# Minibinder variants against a Bacilli Nudix hydrolase domain protein

The target is a Nudix hydrolase domain-containing protein from Bacilli, possibly one domain of it. Its site consists mainly of strands and loops.

Target sequence: MYTYQDSLGNAVSIQFNATKEADDVLVIARFHDAWLFTSHKTRGIEFPGGKGERKETNEDTARRETMEETGAKLDKLHRIAQYEVKTAERIFSKRVFFANVMGFVNQVDYMETHGPILIAGDLRDIVKAESFSFFMRDEGMQVVIQEVMHQMQINNWR

Starting binder, 86 residues: MERKYYIAIYEDEEGELLPVLAGNEENLEGFRKKVRESNAKGEDPMILRKLYELTEEQHEELVAIQAKEQNPYSQENDFKELPVNN

Predicted starting complex, target first:
């Protein structure tokens, strides 16, 4: 478990063994050694993801949100981490997956985003750029990315 | 020495563009190699149409534009164009 306080003062914990369904999902996806992002129309560049809908598993949500926002078809989803964020008013959770991208389907409408963005390189450096959303630039995201890199190495995920 | 960035514009069979940004030549060539290998296995091939070299300032500006607009890359830009070696 990794715990910290974010720049807004919220208490955050990150668990790597959580199995309970979360409220939201986030997908760290890779295509031919590039990383998949999208541009949210108000938040900036971020990994695809979103709020679960009624009757969806977190995996269902991950595939639906990624397809809607980027057109990407995902292979097997691997659970990486789960955030828990405690604000003064509420507690919410976010499940992080890793997946390989199998290809893209062109969308007529990318909903709340401007479609897919692929960036090749070191993910730890990529997400620090100013045009990335607050959540991407946060301390916890670096911890999650390090866990993705570790899991890719030990599990030989390509 | 100014760091250089790259953008590769791929096109799928339907004519839709897929831009890929890279922070150095090694990452660019790694991605291109994976695409060539994937194409050789032969569903939905992607074709490299344009390859550009960007200054750091051009890269920062481009990323900022992508954060605000859906904007497929066109031939109308000031980027240094590189040969695609198909």

At the start, the binder's second strand pairs with target Leu118 and Ala120. Its first helix lies against target Phe31 to Ala34, and its second reaches target Ser39 and His114. All structures and outcomes here are computed, with no affinity measurements behind them. Each design is made from and compared with the incumbent, the best design so far.

Design 1. Swapping binder Gly23 to Asp ranks higher and is carried forward. The loop glycine only grazes target Ala120, whereas aspartate forms a backbone-to-backbone hydrogen bond with it, which may extend the neighbouring strand pairing.

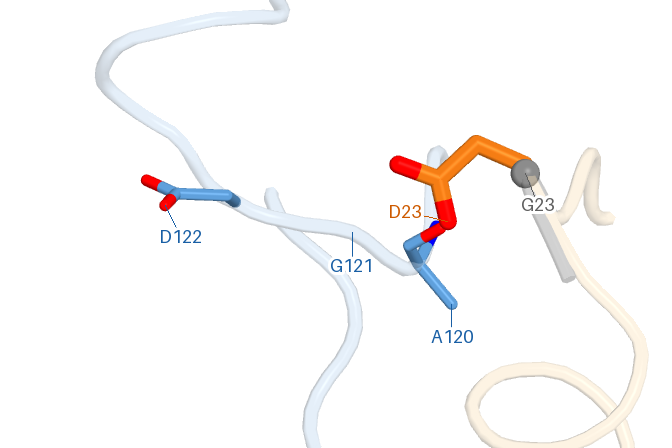
Gly23 to Asp, with old in gray, new in orange and target Ala120, Gly121 and Asp122 in blue. Here and below, any dashes link polar atoms that lie close in one sampled model; the description keeps to bonds found in a majority of the models.

Design 2. Binder Asp23 to Asn with Asn71 to Val scores far below the incumbent. Asn23 keeps the backbone bond to target Ala120, and loop position 71 has no stable target contact in either form. The contacts do not explain the drop.

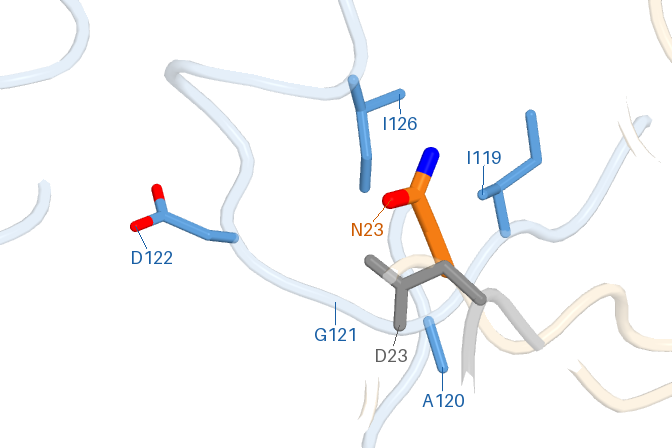
Asp23 to Asn, near target Ala120, Gly121 and Asp122.

Design 3. Binder Glu69 to Gly scores above the incumbent and replaces it. The loop glutamate brushes target His114, and glycine brushes both Ser39 and His114. Binder Asp12 gains a hydrogen bond to target Asn106, while binder Lys68 and Gln70 lose contacts. Glycine's backbone freedom may suit this loop.

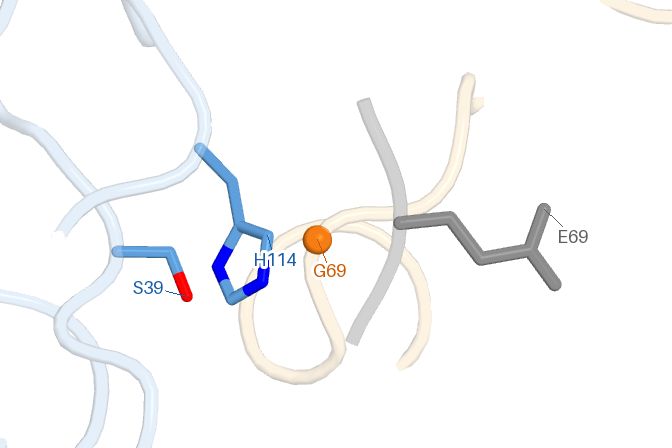
Glu69 to Gly, near target Ser39 and His114.

Design 4. Binder Phe31 to Glu is expected to hurt. The ring, on the first helix, rests against target Phe31, His32 and Ala34; glutamate instead hydrogen-bonds to the backbone of Asp33 and Ala34. Polar bonds seem a poor trade for that packing, and binder Asp23 also loses its bond to target Ala120.

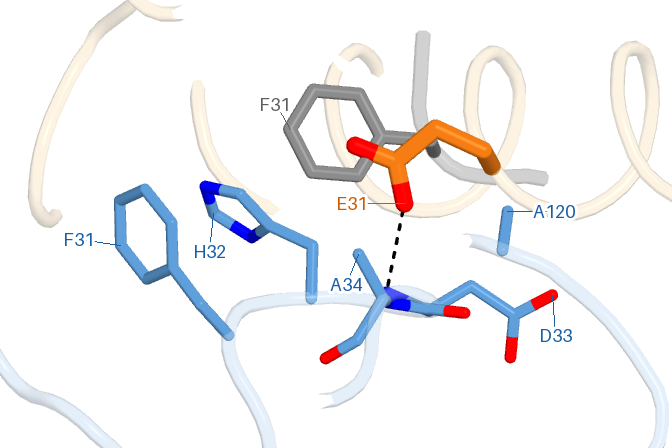
Binder Phe31 to Glu, near target Phe31, His32, Asp33 and Ala34.

Design 5. Binder Leu21 to Phe ranks about level, so the incumbent stays. Both residues lie against target Ile119 and make backbone bonds to Leu118 and Ala120. This strand position probably relies more on its backbone than its side chain.

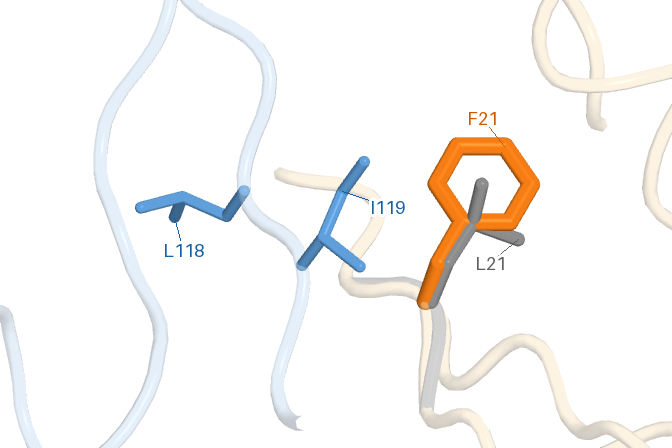
Leu21 to Phe, beside target Leu118 and Ile119.

Design 6. Binder Phe31 to Met with Gln66 to Leu leaves the rank essentially unchanged. Methionine still touches target His32 and Ala34 and trades target Phe31 for Asp33, suggesting that another hydrophobic side chain can serve. In the second helix, Leu66 retains glutamine's backbone bond to target Ser39 and its contact with Ile117.

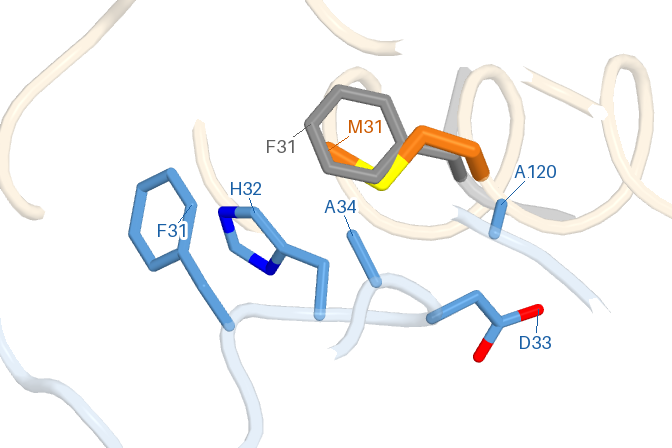
Binder Phe31 to Met, near target Phe31, His32, Asp33 and Ala34.

Design 7. With binder Lys34 swapped to Ser, the design scores about the same. Lysine, on the first helix, touches target His32 and forms a salt bridge with Asp33, but sits near the positive Arg30. Serine hydrogen-bonds to His32 and avoids that repulsion, perhaps offsetting the lost bridge.

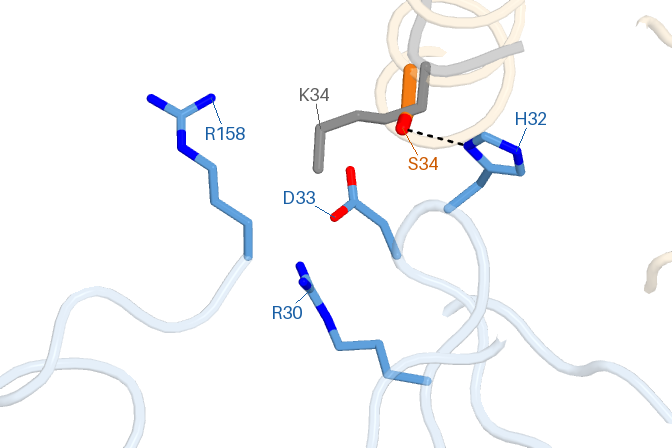
Lys34 to Ser, among target Arg30, His32, Asp33 and Arg158.

Design 8. Binder Val20 to Asn ranks far lower. Valine, on the second strand, packs against target Leu118; with asparagine, the binder cannot be placed reliably. A polar side chain less suited to strands plausibly disrupts both packing and pairing.

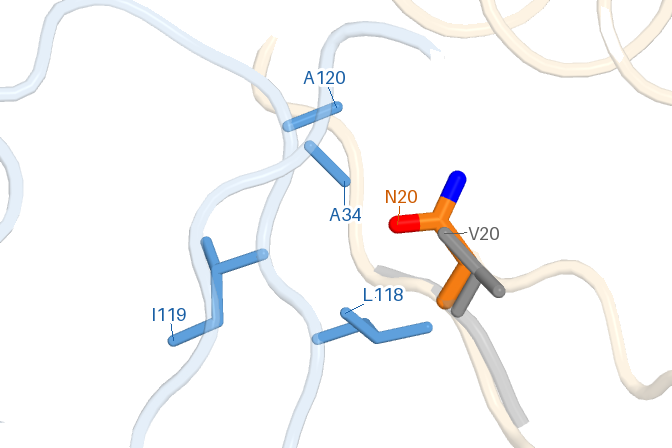
Val20 to Asn, near target Ala34, Leu118, Ile119 and Ala120.

Design 9. Binder Leu21 to Val with Lys34 to Glu scores on a par with the incumbent. Valine keeps the strand's backbone bonds but loses contact with target Ile119. Glutamate forms salt bridges with target Arg30 and Arg158 while sitting near the negative Asp33, so either charge seems to meet both attraction and repulsion.

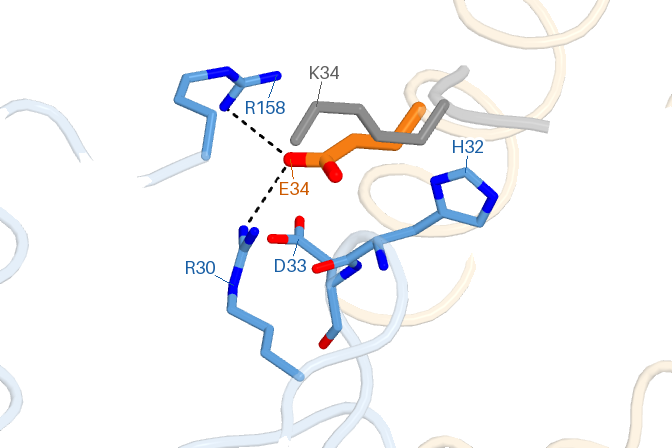
Lys34 to Glu, among target Arg30, His32, Asp33 and Arg158.

Design 10. Binder Gln66 to Val is expected to hurt greatly. Contact with target Ile117 survives, but the backbone bond to Ser39 goes, as do binder Asp23's bond to target Ala120 and binder Lys34's salt bridge. Since leucine is tolerated in design 6, the likely trouble is valine's branching next to the backbone, which suits helices poorly.

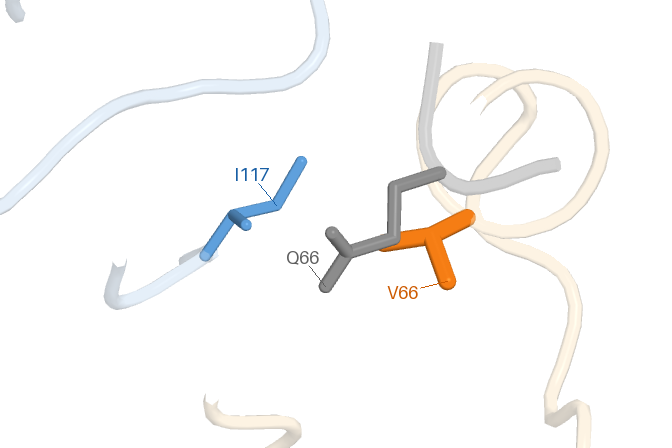
Gln66 to Val, beside target Ile117.

Design 11. Swapping binder Asp12 to Asn makes little difference to the rank. This first-strand residue and binder Glu14 both lose their hydrogen bonds to target Asn106, while binder Glu16 gains one, possibly compensating.

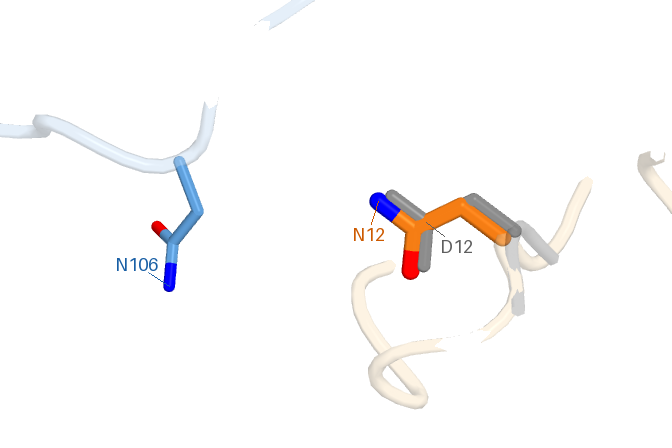
Asp12 to Asn, near target Asn106.

Design 12. Binder Leu21 to Val, now alone, ranks about level. The shorter side chain gives up target Ile119, but the backbone bonds to Leu118 and Ala120 persist. Leucine, phenylalanine and valine all preserve this pairing, which probably explains their similar standing.

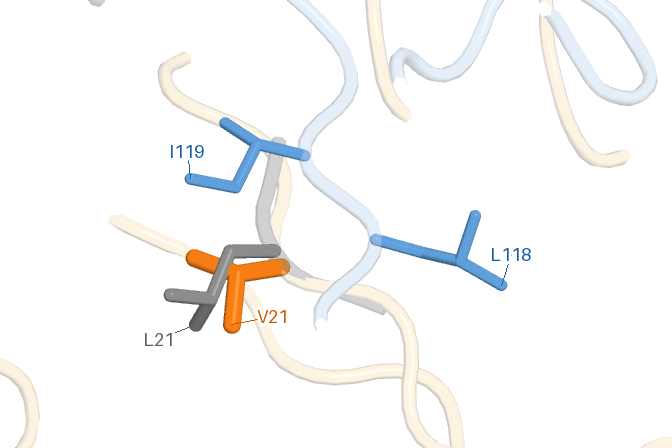
Leu21 to Val, beside target Leu118 and Ile119.

Design 13. Binder Phe31 to His with Lys34 to Tyr scores far below the incumbent. Histidine bonds to the backbone of target His32 and touches Ala120, but loses the packing against target Phe31 and Ala34. Tyrosine stays against His32 and Asp33 without the salt bridge. Lost hydrophobic packing is a plausible cause, though neither swap is isolated.

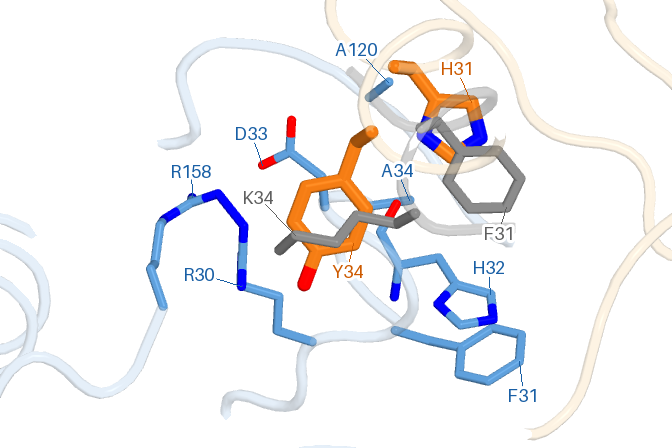
Binder Phe31 to His and Lys34 to Tyr, near target Phe31, His32, Asp33 and Ala34.

Design 14. Binder Glu14 to Lys with Ala22 to Leu is expected to be roughly neutral. Loop position 14 loses its hydrogen bond to target Asn106. On the second strand, leucine packs against target Ala120, which alanine only skims, while binder Asn27 loses that contact. These changes may cancel or simply matter little.

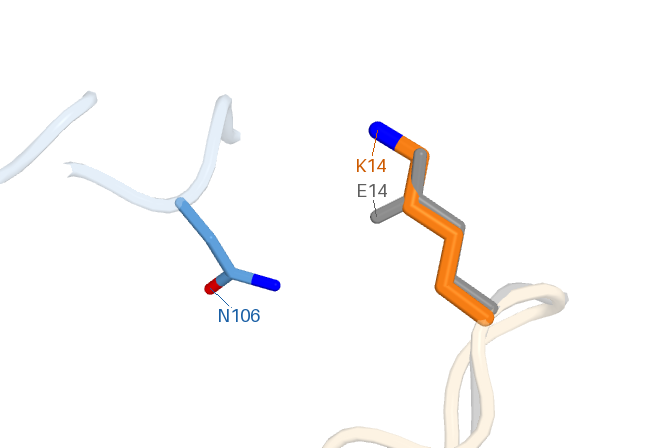
Glu14 to Lys, near target Asn106.

Design 15. Binder Asn24 to Ser with Asn27 to Ala ranks higher and becomes the incumbent. Loop position 24 has no lasting target contact before or after, and position 27 keeps target Ala120 while losing Gly121. The contacts do not explain the gain. Alanine may steady the first helix, but either swap could be responsible.

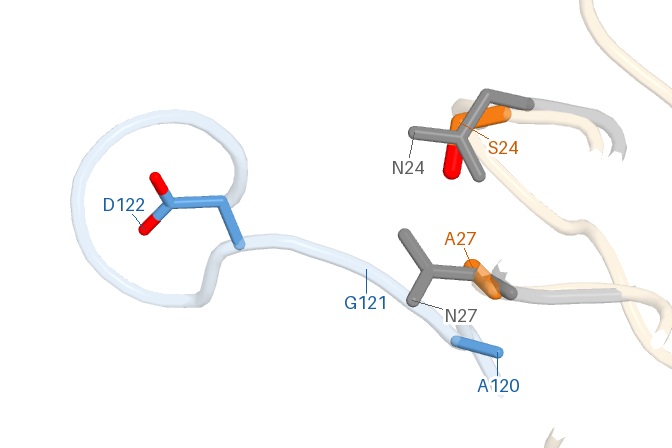
Asn24 to Ser and Asn27 to Ala, with target Ala120, Gly121 and Asp122.

Design 16. Binder Arg3 to Lys scores about the same as the new incumbent. The loop arginine hardly reaches target Asp125, and lysine makes no stable contact, so there appears to be little to lose.

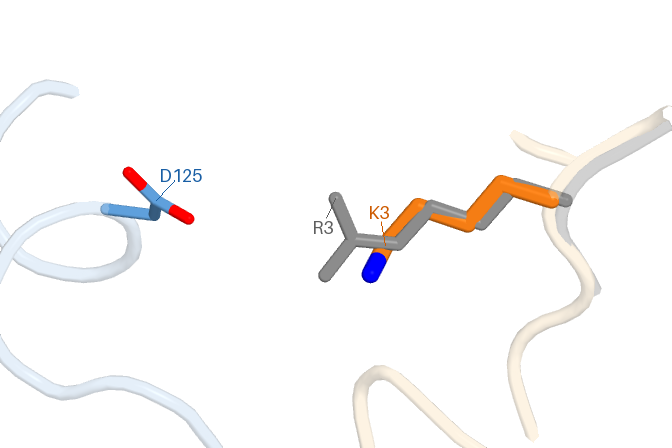
Arg3 to Lys, with target Asp125.

Design 17. With binder Lys34 to His and Gly69 to Leu, the design ranks far lower. Histidine still touches target His32 and Asp33 but lacks the salt bridge, and leucine loses glycine's faint contacts. Binder Asp23 also loses a hydrogen bond to the backbone of target Asp122. Since Ser34 manages without the bridge, losing the glycine may matter more, though the swaps are not separated.

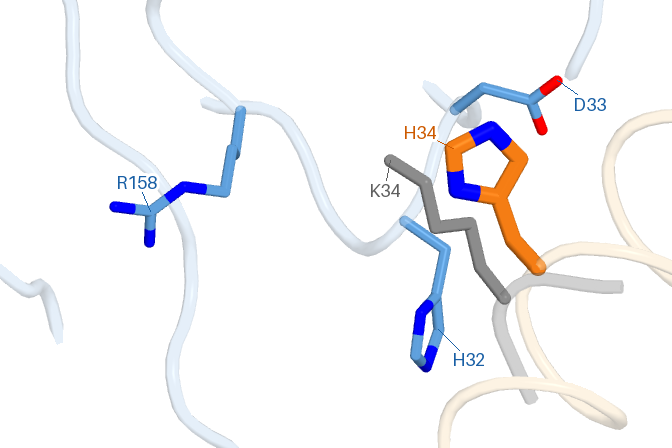
Lys34 to His, near target His32, Asp33 and Arg158.

Design 18. Binder Asp23 to Pro with Lys34 to Glu scores below the incumbent. Proline, which has no backbone amide hydrogen, loses aspartate's bonds to target Ala120 and Asp122. Glutamate bridges to target Arg30 in place of Asp33, and binder Ala67 loses its bond to target Ser39. Glu34 is tolerated in design 9, making proline the likelier cause.

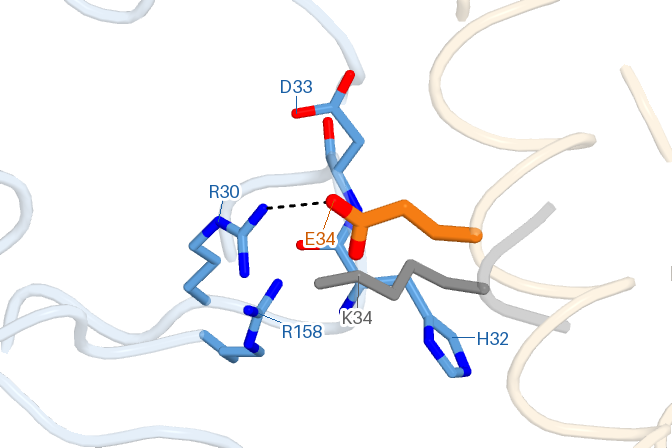
Lys34 to Glu, among target Arg30, His32, Asp33 and Arg158.

The best overall is design 15, which ranks far higher than the start and has a confidently predicted interface. It carries Gly23 to Asp, Asn24 to Ser, Asn27 to Ala and Glu69 to Gly.

Final sequence: MERKYYIAIYEDEEGELLPVLADSEEALEGFRKKVRESNAKGEDPMILRKLYELTEEQHEELVAIQAKGQNPYSQENDFKELPVNN

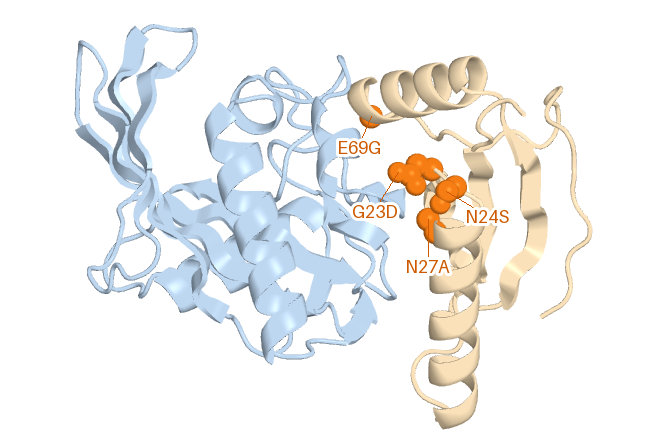
The final complex, with the target pale blue, the binder pale orange and side chains that differ from the start as orange spheres.

The predictions favor a binder whose backbone pairs with target Leu118 and Ala120 through positions 21 and 23. Binder position 21 accepts several hydrophobic side chains, while position 23 does best with aspartate. Hydrophobic packing is favored at binder Val20, against target Leu118, and at binder position 31, where phenylalanine or possibly methionine covers target His32 and Ala34. Near target Ser39 and Ile117, the preference is for helix-friendly glutamine or leucine at binder position 66, with glycine at 69. Binder Ser24 and Ala27 are favored as a pair. Position 34, facing mixed charges, tolerates lysine, serine or glutamate.

The swaps to avoid in the binder are asparagine at 20, glutamate at 31 and valine at 66. Proline at 23, histidine at 31, leucine at 69 and the pairing of Asn23 with Val71 are also suspect, on the weaker evidence of combined swaps.